Researcher: The target is a bacterial DUF559 domain-containing protein: MSEPSSLERTFTFYWRALADGLPEPERECRFASPRRWRFDFAWPAQRVAVECDGGTYSGGRHTRGDGYRRDAEKLNAASALGWRVFRVTADMLRDDPHGVVDMVRAAVERREGDGRF

The starting binder is a nanobody, numbered sequentially along its chain: QVQLVESGGGLVQAGGSLRLSCAASGSSFSIDGMGWYRQAPGKQRDFLAVILDDGSINYADSVKGRFTISRDNAKNTAYLQMNSLKVEDTAVYYCAAFFLSSEKLNYWGQGTQVTVSS

Co-folded model of the target and the binder:
């Protein structure tokens, strides 16, 4: 049973604090079965997702090309399936949490405004 | 059921200070974060500050340097020290408590009025 990262916890707080009245995202959303890829946060009706990028640090883990390539493959697959994926780092939330939430909120609201979830 | 009680609001002259308190009760789970907001008549609710259980703090630009948030985790209480108050700080101030493990969104207090006179 995995715990949310500190960054995921921080995004959750700001979403609840600043996007009141909008739907809570689905956590750990699979989007490309049978691949095991999951989004940290998703609004499937709007095809919006948030990835808390680099969970520990940007550029971050001392990873060989395998981890970097897998991340790129995941995001490319999401894009090909029509997802708008927003990548969020700890620095972004520290420096401008309002801007991060506003960016995602605008994407979620646009879809809800047309009579869909 | 979680209840939040704000206190410390009132009337103060411009340049003065107030300290708001928000006590949370009725929770069987640890509070993951607490925050302060305000709403002036006819305006949208404004975010002011949040403090997380790991001690992380964020302020709205409009109050940086004048307001200080803190919390006492043992008492489930958040504080907002407001210094150098201005007439535009006049609003109803709300406390919120956040739980990551709950399907319920956030819990809000009833609000406390802060009025800053010139």
């Amino acid at each position: 049973m995995s715990e949310p990262s500190s960054l995921e916890r921080t995004f959750t707080f700001y979403w609840r604090a600043l996007a009141d009245g909008l739907p809570e995202p689905e956590r750990e959303c699979r989007f490309a079965s049978p691949r095991r890829w999951r989004f940290d946060f998703a609004w499937p009706a709007q095809r919006v997702a948030v990835e808390c990028d680099g969970g520990t640090y940007s550029g971050g883990r001392h990873t060989r090309g395998d981890g970097y390539r897998r991340d790129a493959e995941k995001l490319n697959a999401a894009s090909a399936l029509g997802w708008r994926v927003f990548r969020v780092t700890a620095d972004m939330l520290r420096d401008d949490p309002h801007g991060v939430v506003d960016m995602v909120r605008a994407a979620v609201e646009r879809r809800e405004g047309d009579g869909r979830f | 059921q979680v209840q939040l009680v704000e206190s410390g609001g009132g009337l103060v002259q411009a340049g003065g200070s107030l300290r708001l308190s928000c006590a949370a009760s009725g929770s069987s789970f640890s509070i993951d974060g607490m925050g302060w907001y305000r709403q002036a008549p006819g305006k949208q609710r404004d975010f002011l500050a949040v403090i997380l259980d790991d001690g992380s703090i964020n302020y709205a630009d409009s109050v940086k340097g004048r307001f200080t948030i803190s919390r006492d985790n043992a008492k489930n209480t958040a504080y907002l020290q407001m210094n150098s108050l201005k007439v535009e700080d006049t609003a109803v101030y709300y406390c919120a408590a956040f739980f990551l493990s709950s399907e319920k969104l956030n819990y809000w207090g009833q609000g406390t009025q802060v009025t800053v006179s010139s």

Modeller: All structures and mutation effects here are computed predictions, not measurements.

Researcher: Do Asp32Tyr and Asp53His turn this nanobody into a better or a worse binder?

Modeller: A worse one, by prediction. Asp32 in CDR1 and Asp53 in CDR2 both form salt bridges with target Arg9, and Asp32 also rests against target Phe13. The variant cannot be placed reliably, plausibly because the arginine loses both negative partners. The starting design remains the template, the best design so far and the one we mutate next.

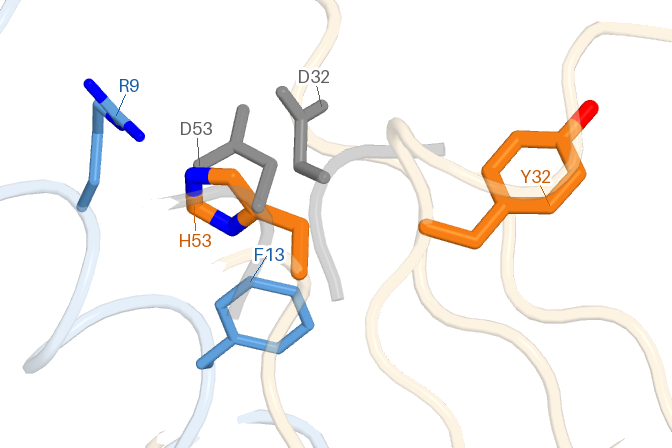
Asp32Tyr and Asp53His near target Arg9 and Phe13, with old side chains gray, new ones orange and target residues blue. Here and below, any dashes link polar atoms that lie close in one sampled model; only those that persist from model to model count as bonds in the text.

Researcher: Do Leu52Ile and Asn58Tyr, both in CDR2, push affinity up or down?

Modeller: Predicted affinity goes up. Leu52 lies against target Phe13, whereas Ile52 meets both Phe13 and Tyr14. Tyr58 keeps the asparagine's contact with target Tyr14 and extends to Pro97 and His98. Fuller coverage of these rings probably helps, though neither mutation can be credited alone. Both enter the template.

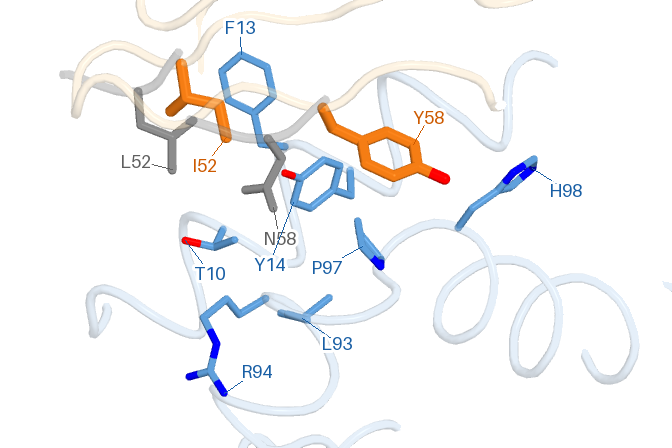
Leu52Ile and Asn58Tyr with target Phe13, Tyr14, Pro97 and His98.

Researcher: Tell me whether the Gly33Ala, Leu100Tyr variant gains or loses affinity.

Modeller: It gains predicted affinity. In CDR1, alanine's methyl group settles against target Phe13, which glycine only grazes. In CDR3, Tyr100 keeps leucine's contacts with target Arg9, Thr12 and Phe13, gives up packing against Arg16, reaches Pro4 and hydrogen-bonds to Arg27. A ring with a polar tip seems suited to this mixed surface. Both mutations carry forward.

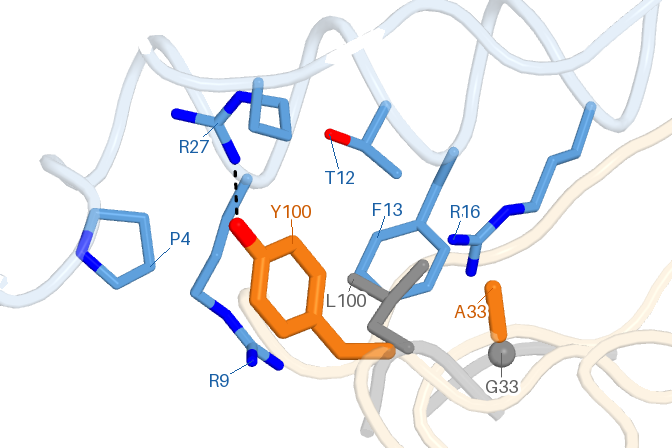
Gly33Ala and Leu100Tyr with target Pro4, Arg9, Phe13 and Arg27.

Researcher: Where does the Ile57Leu, Tyr58His variant land relative to the template?

Modeller: On par, as modelled. Either side chain at CDR2 position 57 only skims target Tyr14. His58 preserves tyrosine's contacts with target Tyr14, Pro97 and His98 and adds a hydrogen bond to His98, with no evident net benefit. The template stays.

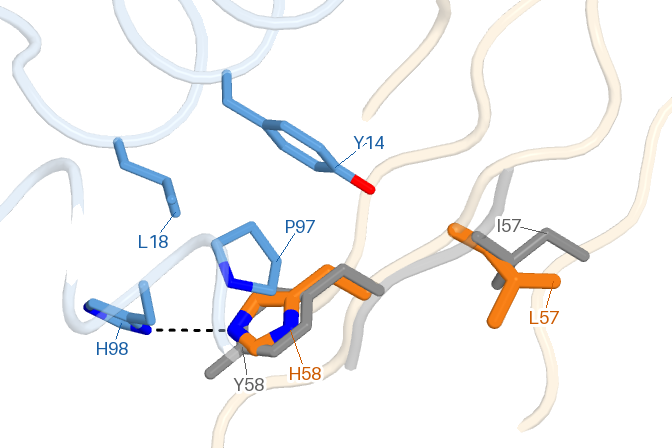
Ile57Leu and Tyr58His with target Tyr14, Pro97 and His98.

Researcher: With Tyr58Phe and Leu105Thr, does the binder become less sticky toward the target?

Modeller: Yes, it is predicted to be less sticky. Phe58 touches the same target residues as tyrosine. In CDR3, Leu105 spans target Arg16 and Glu24, while the shorter threonine reaches only Arg16. These modest differences do not establish which mutation is responsible, and neither is kept.

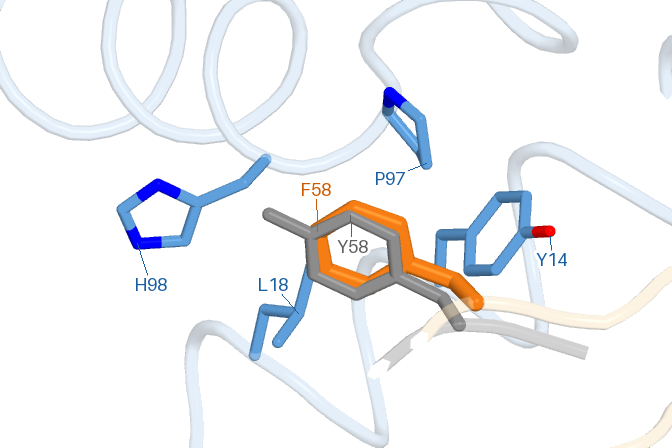
Tyr58Phe with target Tyr14, Leu18, Pro97 and His98.

Researcher: Does the Asp53Ile, Tyr100Phe variant bind less or more avidly than the template?

Modeller: Far less avidly, the prediction says, and no dependable binding arrangement emerges. Isoleucine cannot replace Asp53's salt bridge to target Arg9, and phenylalanine lacks the hydroxyl that presumably links Tyr100 to target Arg27. Either polar loss could matter. The template is unchanged.

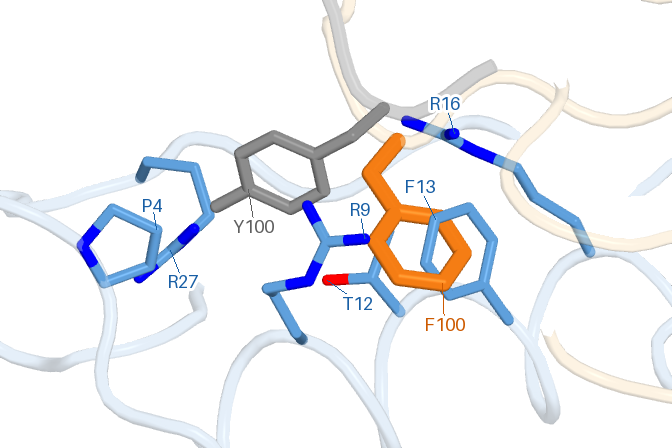
Tyr100Phe, laid onto the earlier design's pose, with target Arg9, Phe13 and Arg27.

Researcher: Do Asp32Leu and Val50Ala make a better or a worse binder?

Modeller: A much worse one in the prediction, with its position on the target uncertain. Leucine removes the charge that pairs Asp32 with target Arg9. In CDR2, Val50 sits against target Tyr14 and Ala17, and alanine may be too small to fill that space. Both mutations are dropped.

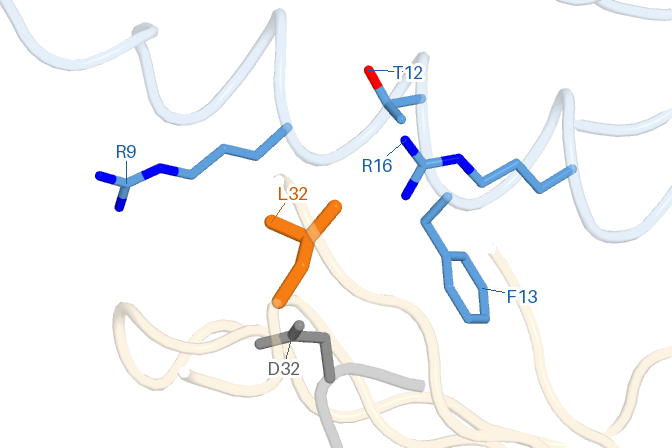
Asp32Leu with target Arg9, Thr12, Phe13 and Arg16.

Researcher: Which way do Ala33Val and Tyr100Ile move affinity?

Modeller: Sharply down, as computed, leaving no trustworthy structure to inspect. Valine may crowd the spot where Ala33 meets target Phe13. Isoleucine has neither Tyr100's reach nor a group that can hydrogen-bond to target Arg27. The template keeps its alanine and tyrosine.

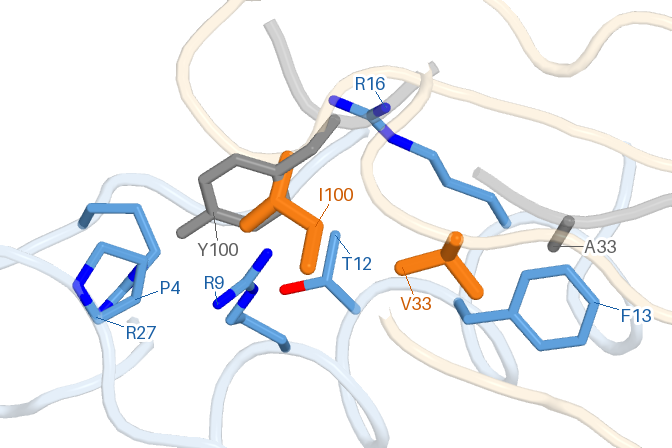
Ala33Val and Tyr100Ile with target Pro4, Phe13 and Arg27.

Researcher: Does the Ser56Ile, Asn106Arg variant gain or lose affinity?

Modeller: It is expected to gain. The template's Asn106, in CDR3, hardly reaches target Arg16. Arginine lies against that residue, hydrogen-bonds to its backbone and forms a salt bridge with target Asp20. In CDR2, Ser56 brushes target Tyr14, and isoleucine brushes both Tyr14 and Thr10. Arginine's length and charge offer a plausible explanation, but its effect is not isolated. Both join the template.

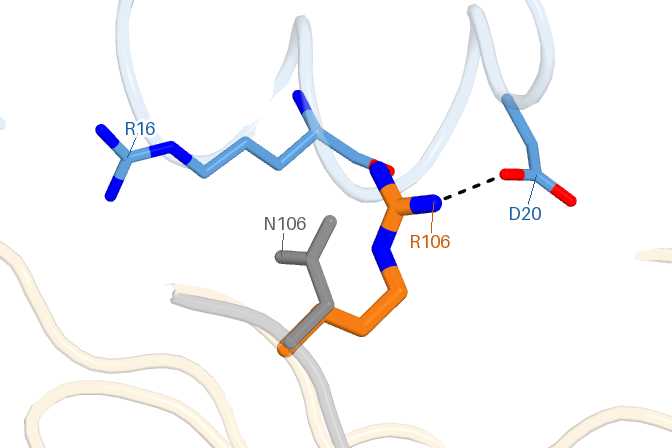
Asn106Arg with target Arg16 and Asp20.

Researcher: Where do Phe99Ile and Leu105His, both in CDR3, leave the binder relative to the template?

Modeller: About level in predicted binding. Position 99 hydrogen-bonds to target Arg16 through its own backbone, which isoleucine can also do. His105 touches target Arg16 and Glu24 just as leucine does. Binder Ile56 settles more closely against target Thr10 and Tyr14, but there is no clear overall gain, so the template stands.

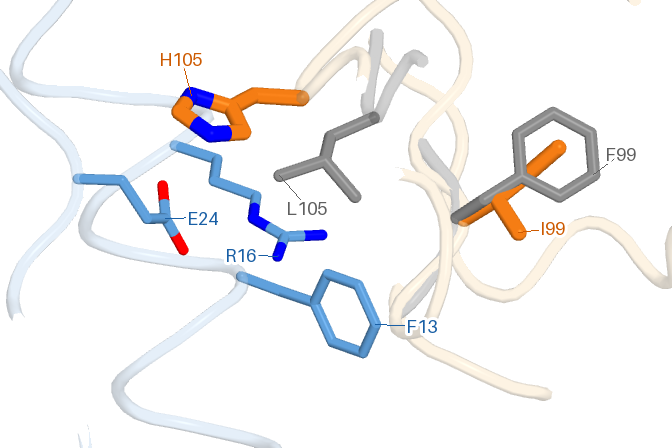
Phe99Ile and Leu105His with target Phe13, Arg16 and Glu24.

Researcher: With Tyr58Thr and Leu105Asp, does the binder become less sticky?

Modeller: No, it is modelled as stickier. Thr58 keeps target Tyr14 and Pro97 but lets go of His98, which now meets binder Phe47 and hydrogen-bonds to the backbone of binder Tyr59. Binder Ile56 also closes onto target Tyr14, so a smaller residue at 58 may let its neighbours approach. Asp105 keeps leucine's contact with target Arg16, loses the packing against Glu24 and puts negative charge near both Asp20 and Glu24. Whether it helps or is merely tolerated is unclear. Both mutations are adopted.

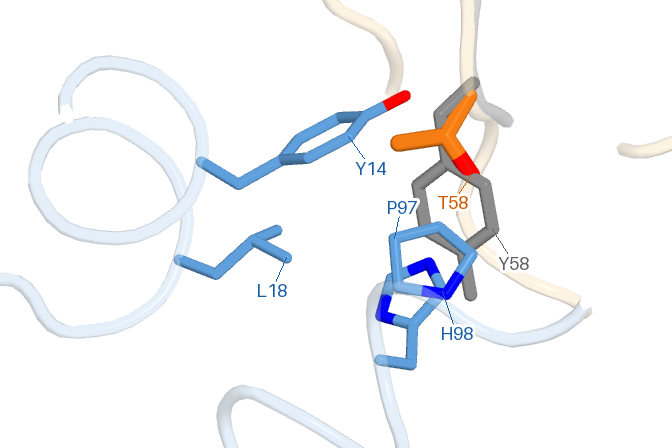
Tyr58Thr with target Tyr14, Leu18, Pro97 and His98.

Researcher: Does the Thr58Ser, Phe98Leu variant bind less or more avidly?

Modeller: Much less avidly, by prediction. Phe98 in CDR3 covers Phe13, Arg16 and Ala17 on a target helix, and the smaller leucine misses Arg16. Ser58 keeps target Tyr14 but trades the Pro97 contact for a hydrogen bond to His98. Thinner packing at either site could explain the drop. Neither is retained.

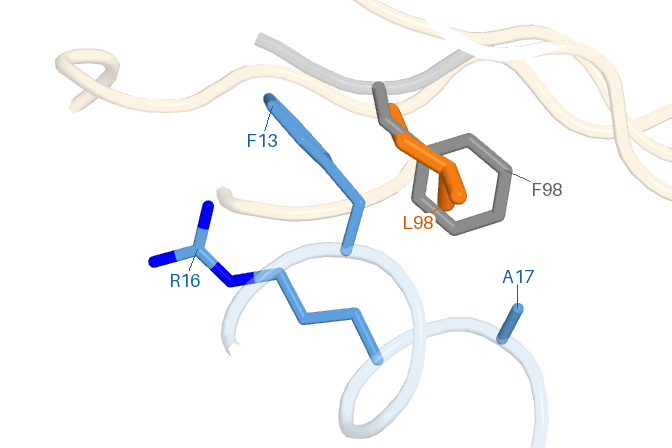
Phe98Leu with target Phe13, Arg16 and Ala17.

Researcher: Is the binder better or worse with Asp105Pro and Arg106Phe?

Modeller: Far worse, as computed, and the complex is too uncertain to read. Phenylalanine cannot reproduce Arg106's salt bridge to target Asp20 or its hydrogen bond to the Arg16 backbone. Proline may also distort CDR3 where Asp105 leans on target Arg16. The template stays.

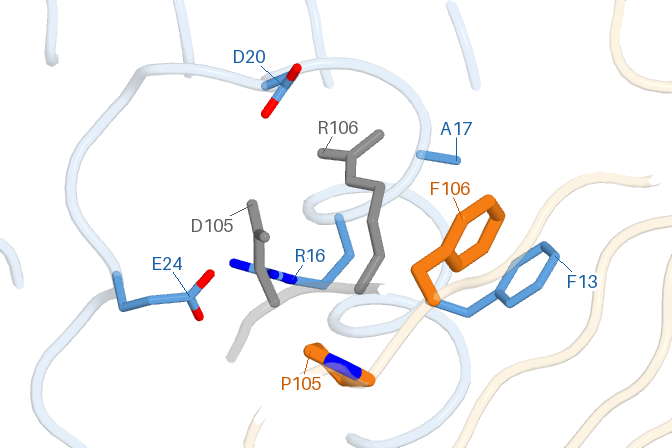
Asp105Pro and Arg106Phe with target Arg16, Asp20 and Glu24.

Researcher: Do Asp32Lys and Tyr100Phe push affinity up or down?

Modeller: Predicted affinity falls steeply, with no reliable placement. Lysine would put a positive charge beside target Arg9, where Asp32 supplies a negative one, and phenylalanine again removes the means to hydrogen-bond to target Arg27. Both are plausible costs, and neither mutation carries forward.

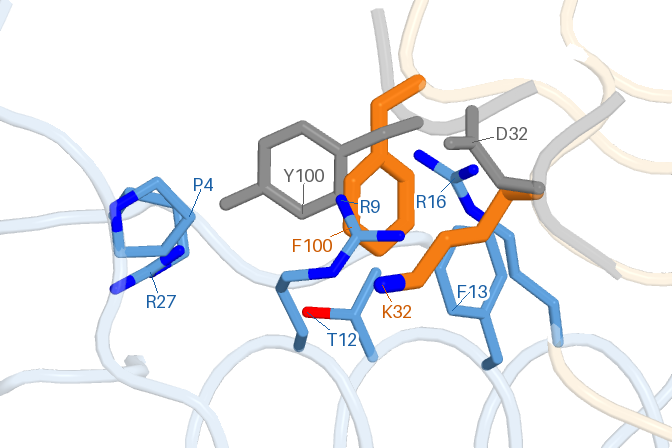
Asp32Lys and Tyr100Phe, laid onto the earlier design's pose, with target Arg9, Phe13 and Arg27.

Researcher: Tell me whether the Tyr59Gln, Arg106His variant gains or loses affinity.

Modeller: It loses a great deal of predicted affinity, and its binding geometry is unresolved. Histidine is shorter than arginine and mostly neutral, so probably a poor partner for target Asp20. Tyr59 in CDR2 bonds to target His98 through its backbone, so that contact does not reveal what glutamine changes. The template holds.

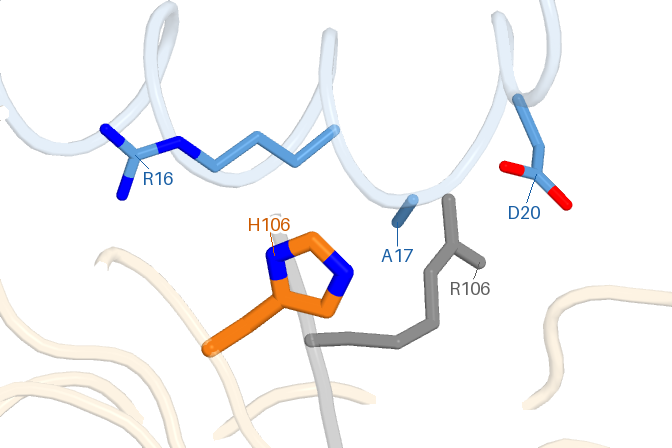
Arg106His with target Arg16, Ala17 and Asp20.

Researcher: Where does the Thr58Phe, Asp105Tyr variant land relative to the template?

Modeller: Far below it in the prediction. Phe58 adds target Leu18 and His98 to threonine's contacts, and Tyr105 lies against target Glu24 as well as Arg16. However, binder Val50 loses target Ala17, and binder Ile52 and Ile56 both lose target Tyr14. The larger rings may win their own contacts at the expense of the surrounding fit. Neither is kept.

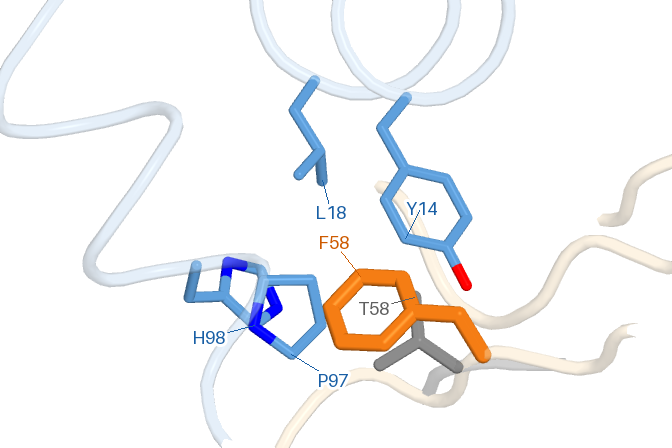
Thr58Phe with target Tyr14, Leu18, Pro97 and His98.

Researcher: With Tyr100Glu and Asp105Arg, is the binder less sticky?

Modeller: Yes, less sticky as modelled. Glu100 forms a salt bridge with target Arg9 and retains the Phe13 contact and the backbone bond to Arg16, but loses Pro4, Thr12 and Arg27. Arg105 touches target Glu24 and Arg16, bringing like charge close to the latter. The new salt bridge apparently cannot offset these changes, so the template remains.

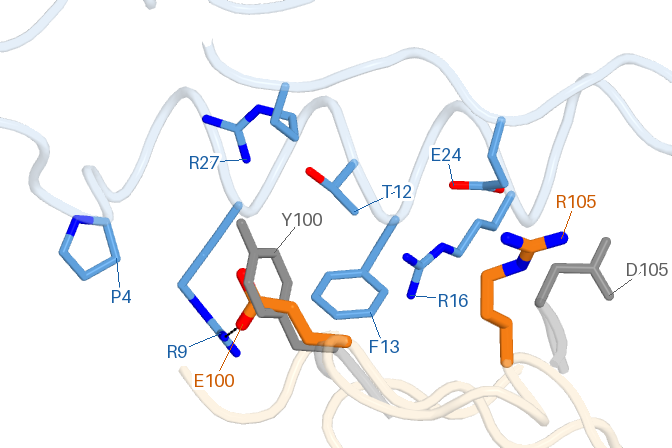
Tyr100Glu and Asp105Arg with target Arg9, Arg16, Glu24 and Arg27.

Researcher: Does the Asp32Trp, Tyr100Gln variant bind less or more avidly?

Modeller: It is expected to bind far less avidly, and no credible arrangement appears. Tryptophan puts uncharged bulk where Asp32 pairs with target Arg9. Glutamine can hydrogen-bond, but probably cannot match tyrosine's spread over target Pro4, Arg9, Thr12 and Phe13. Both are set aside.

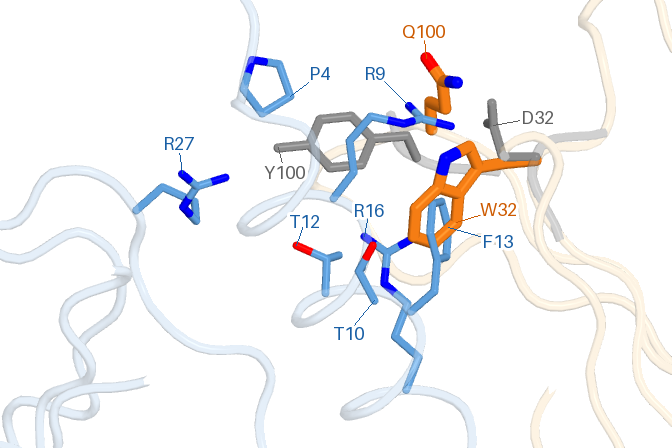
Asp32Trp and Tyr100Gln, laid onto the earlier design's pose, with target Pro4, Arg9 and Phe13.

Researcher: Do Asp105Pro and Arg106Leu make a better or a worse binder?

Modeller: A far worse one, by prediction, without a well-defined complex. Leucine offers none of Arg106's polar links to target Asp20 and the Arg16 backbone. Proline again replaces the aspartate beside target Arg16, so possible loop strain cannot be separated from the loss of arginine. The template is unchanged.

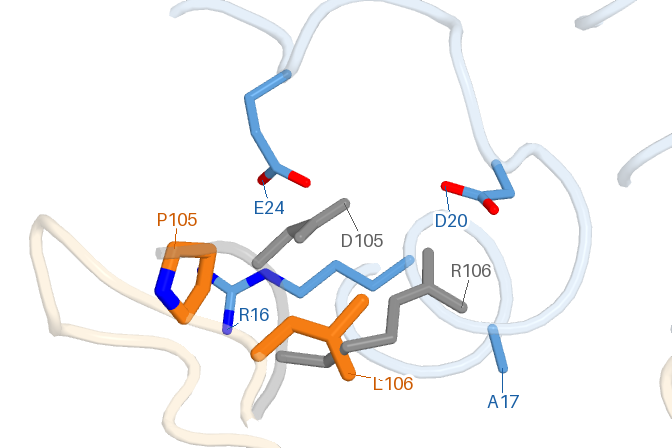
Asp105Pro and Arg106Leu, laid onto the earlier design's pose, with target Arg16, Asp20 and Glu24.

Researcher: Which design is best overall?

Modeller: The one carrying Gly33Ala, Leu52Ile, Ser56Ile, Asn58Thr, Leu100Tyr, Leu105Asp and Asn106Arg. It is predicted to bind far better than the starting nanobody, and its interface is modelled with confidence.

Its sequence is: QVQLVESGGGLVQAGGSLRLSCAASGSSFSIDAMGWYRQAPGKQRDFLAVIIDDGIITYADSVKGRFTISRDNAKNTAYLQMNSLKVEDTAVYYCAAFFYSSEKDRYWGQGTQVTVSS

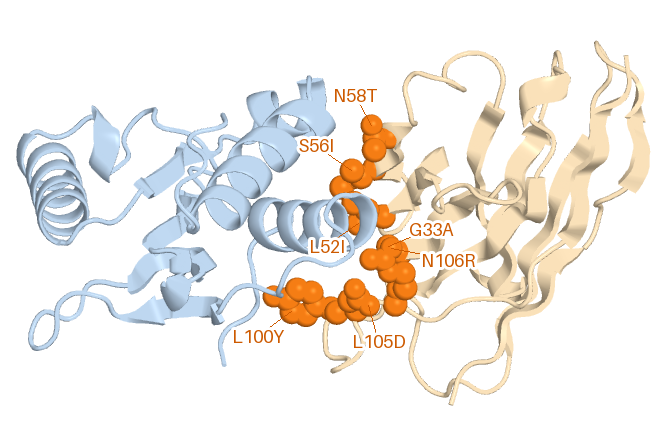
The whole final complex, with the target pale blue, the binder pale orange and side chains that differ from the start as orange spheres.

Researcher: What does this target want from a binder?

Modeller: The predictions favor close nonpolar packing along the target helix bearing Phe13, Tyr14 and Ala17, with complementary charges on either side. The binder supplies that packing through a small Ala33, aliphatic Val50, Ile52 and Ile56, and aromatic Phe98. From the framework, Phe47 covers target Leu18 and His98, and Tyr37 hydrogen-bonds to the backbone of target Ala17.

Around that core, they favor aspartates at binder positions 32 and 53 for target Arg9, arginine at 106 for target Asp20 and the Arg16 backbone, and tyrosine at 100 to cover the helix and reach target Arg27. At binder position 58, compact threonine suits the final arrangement, although rings fit in earlier templates. Position 99 works through its backbone, and 105 shows no simple preference.

Because the mutations come in pairs, each single-position preference is an inference. With that limit, the predictions argue against removing the charged anchors, replacing Tyr100, shrinking Phe98, putting proline at 105, or adding bulk that costs neighbouring residues their contacts.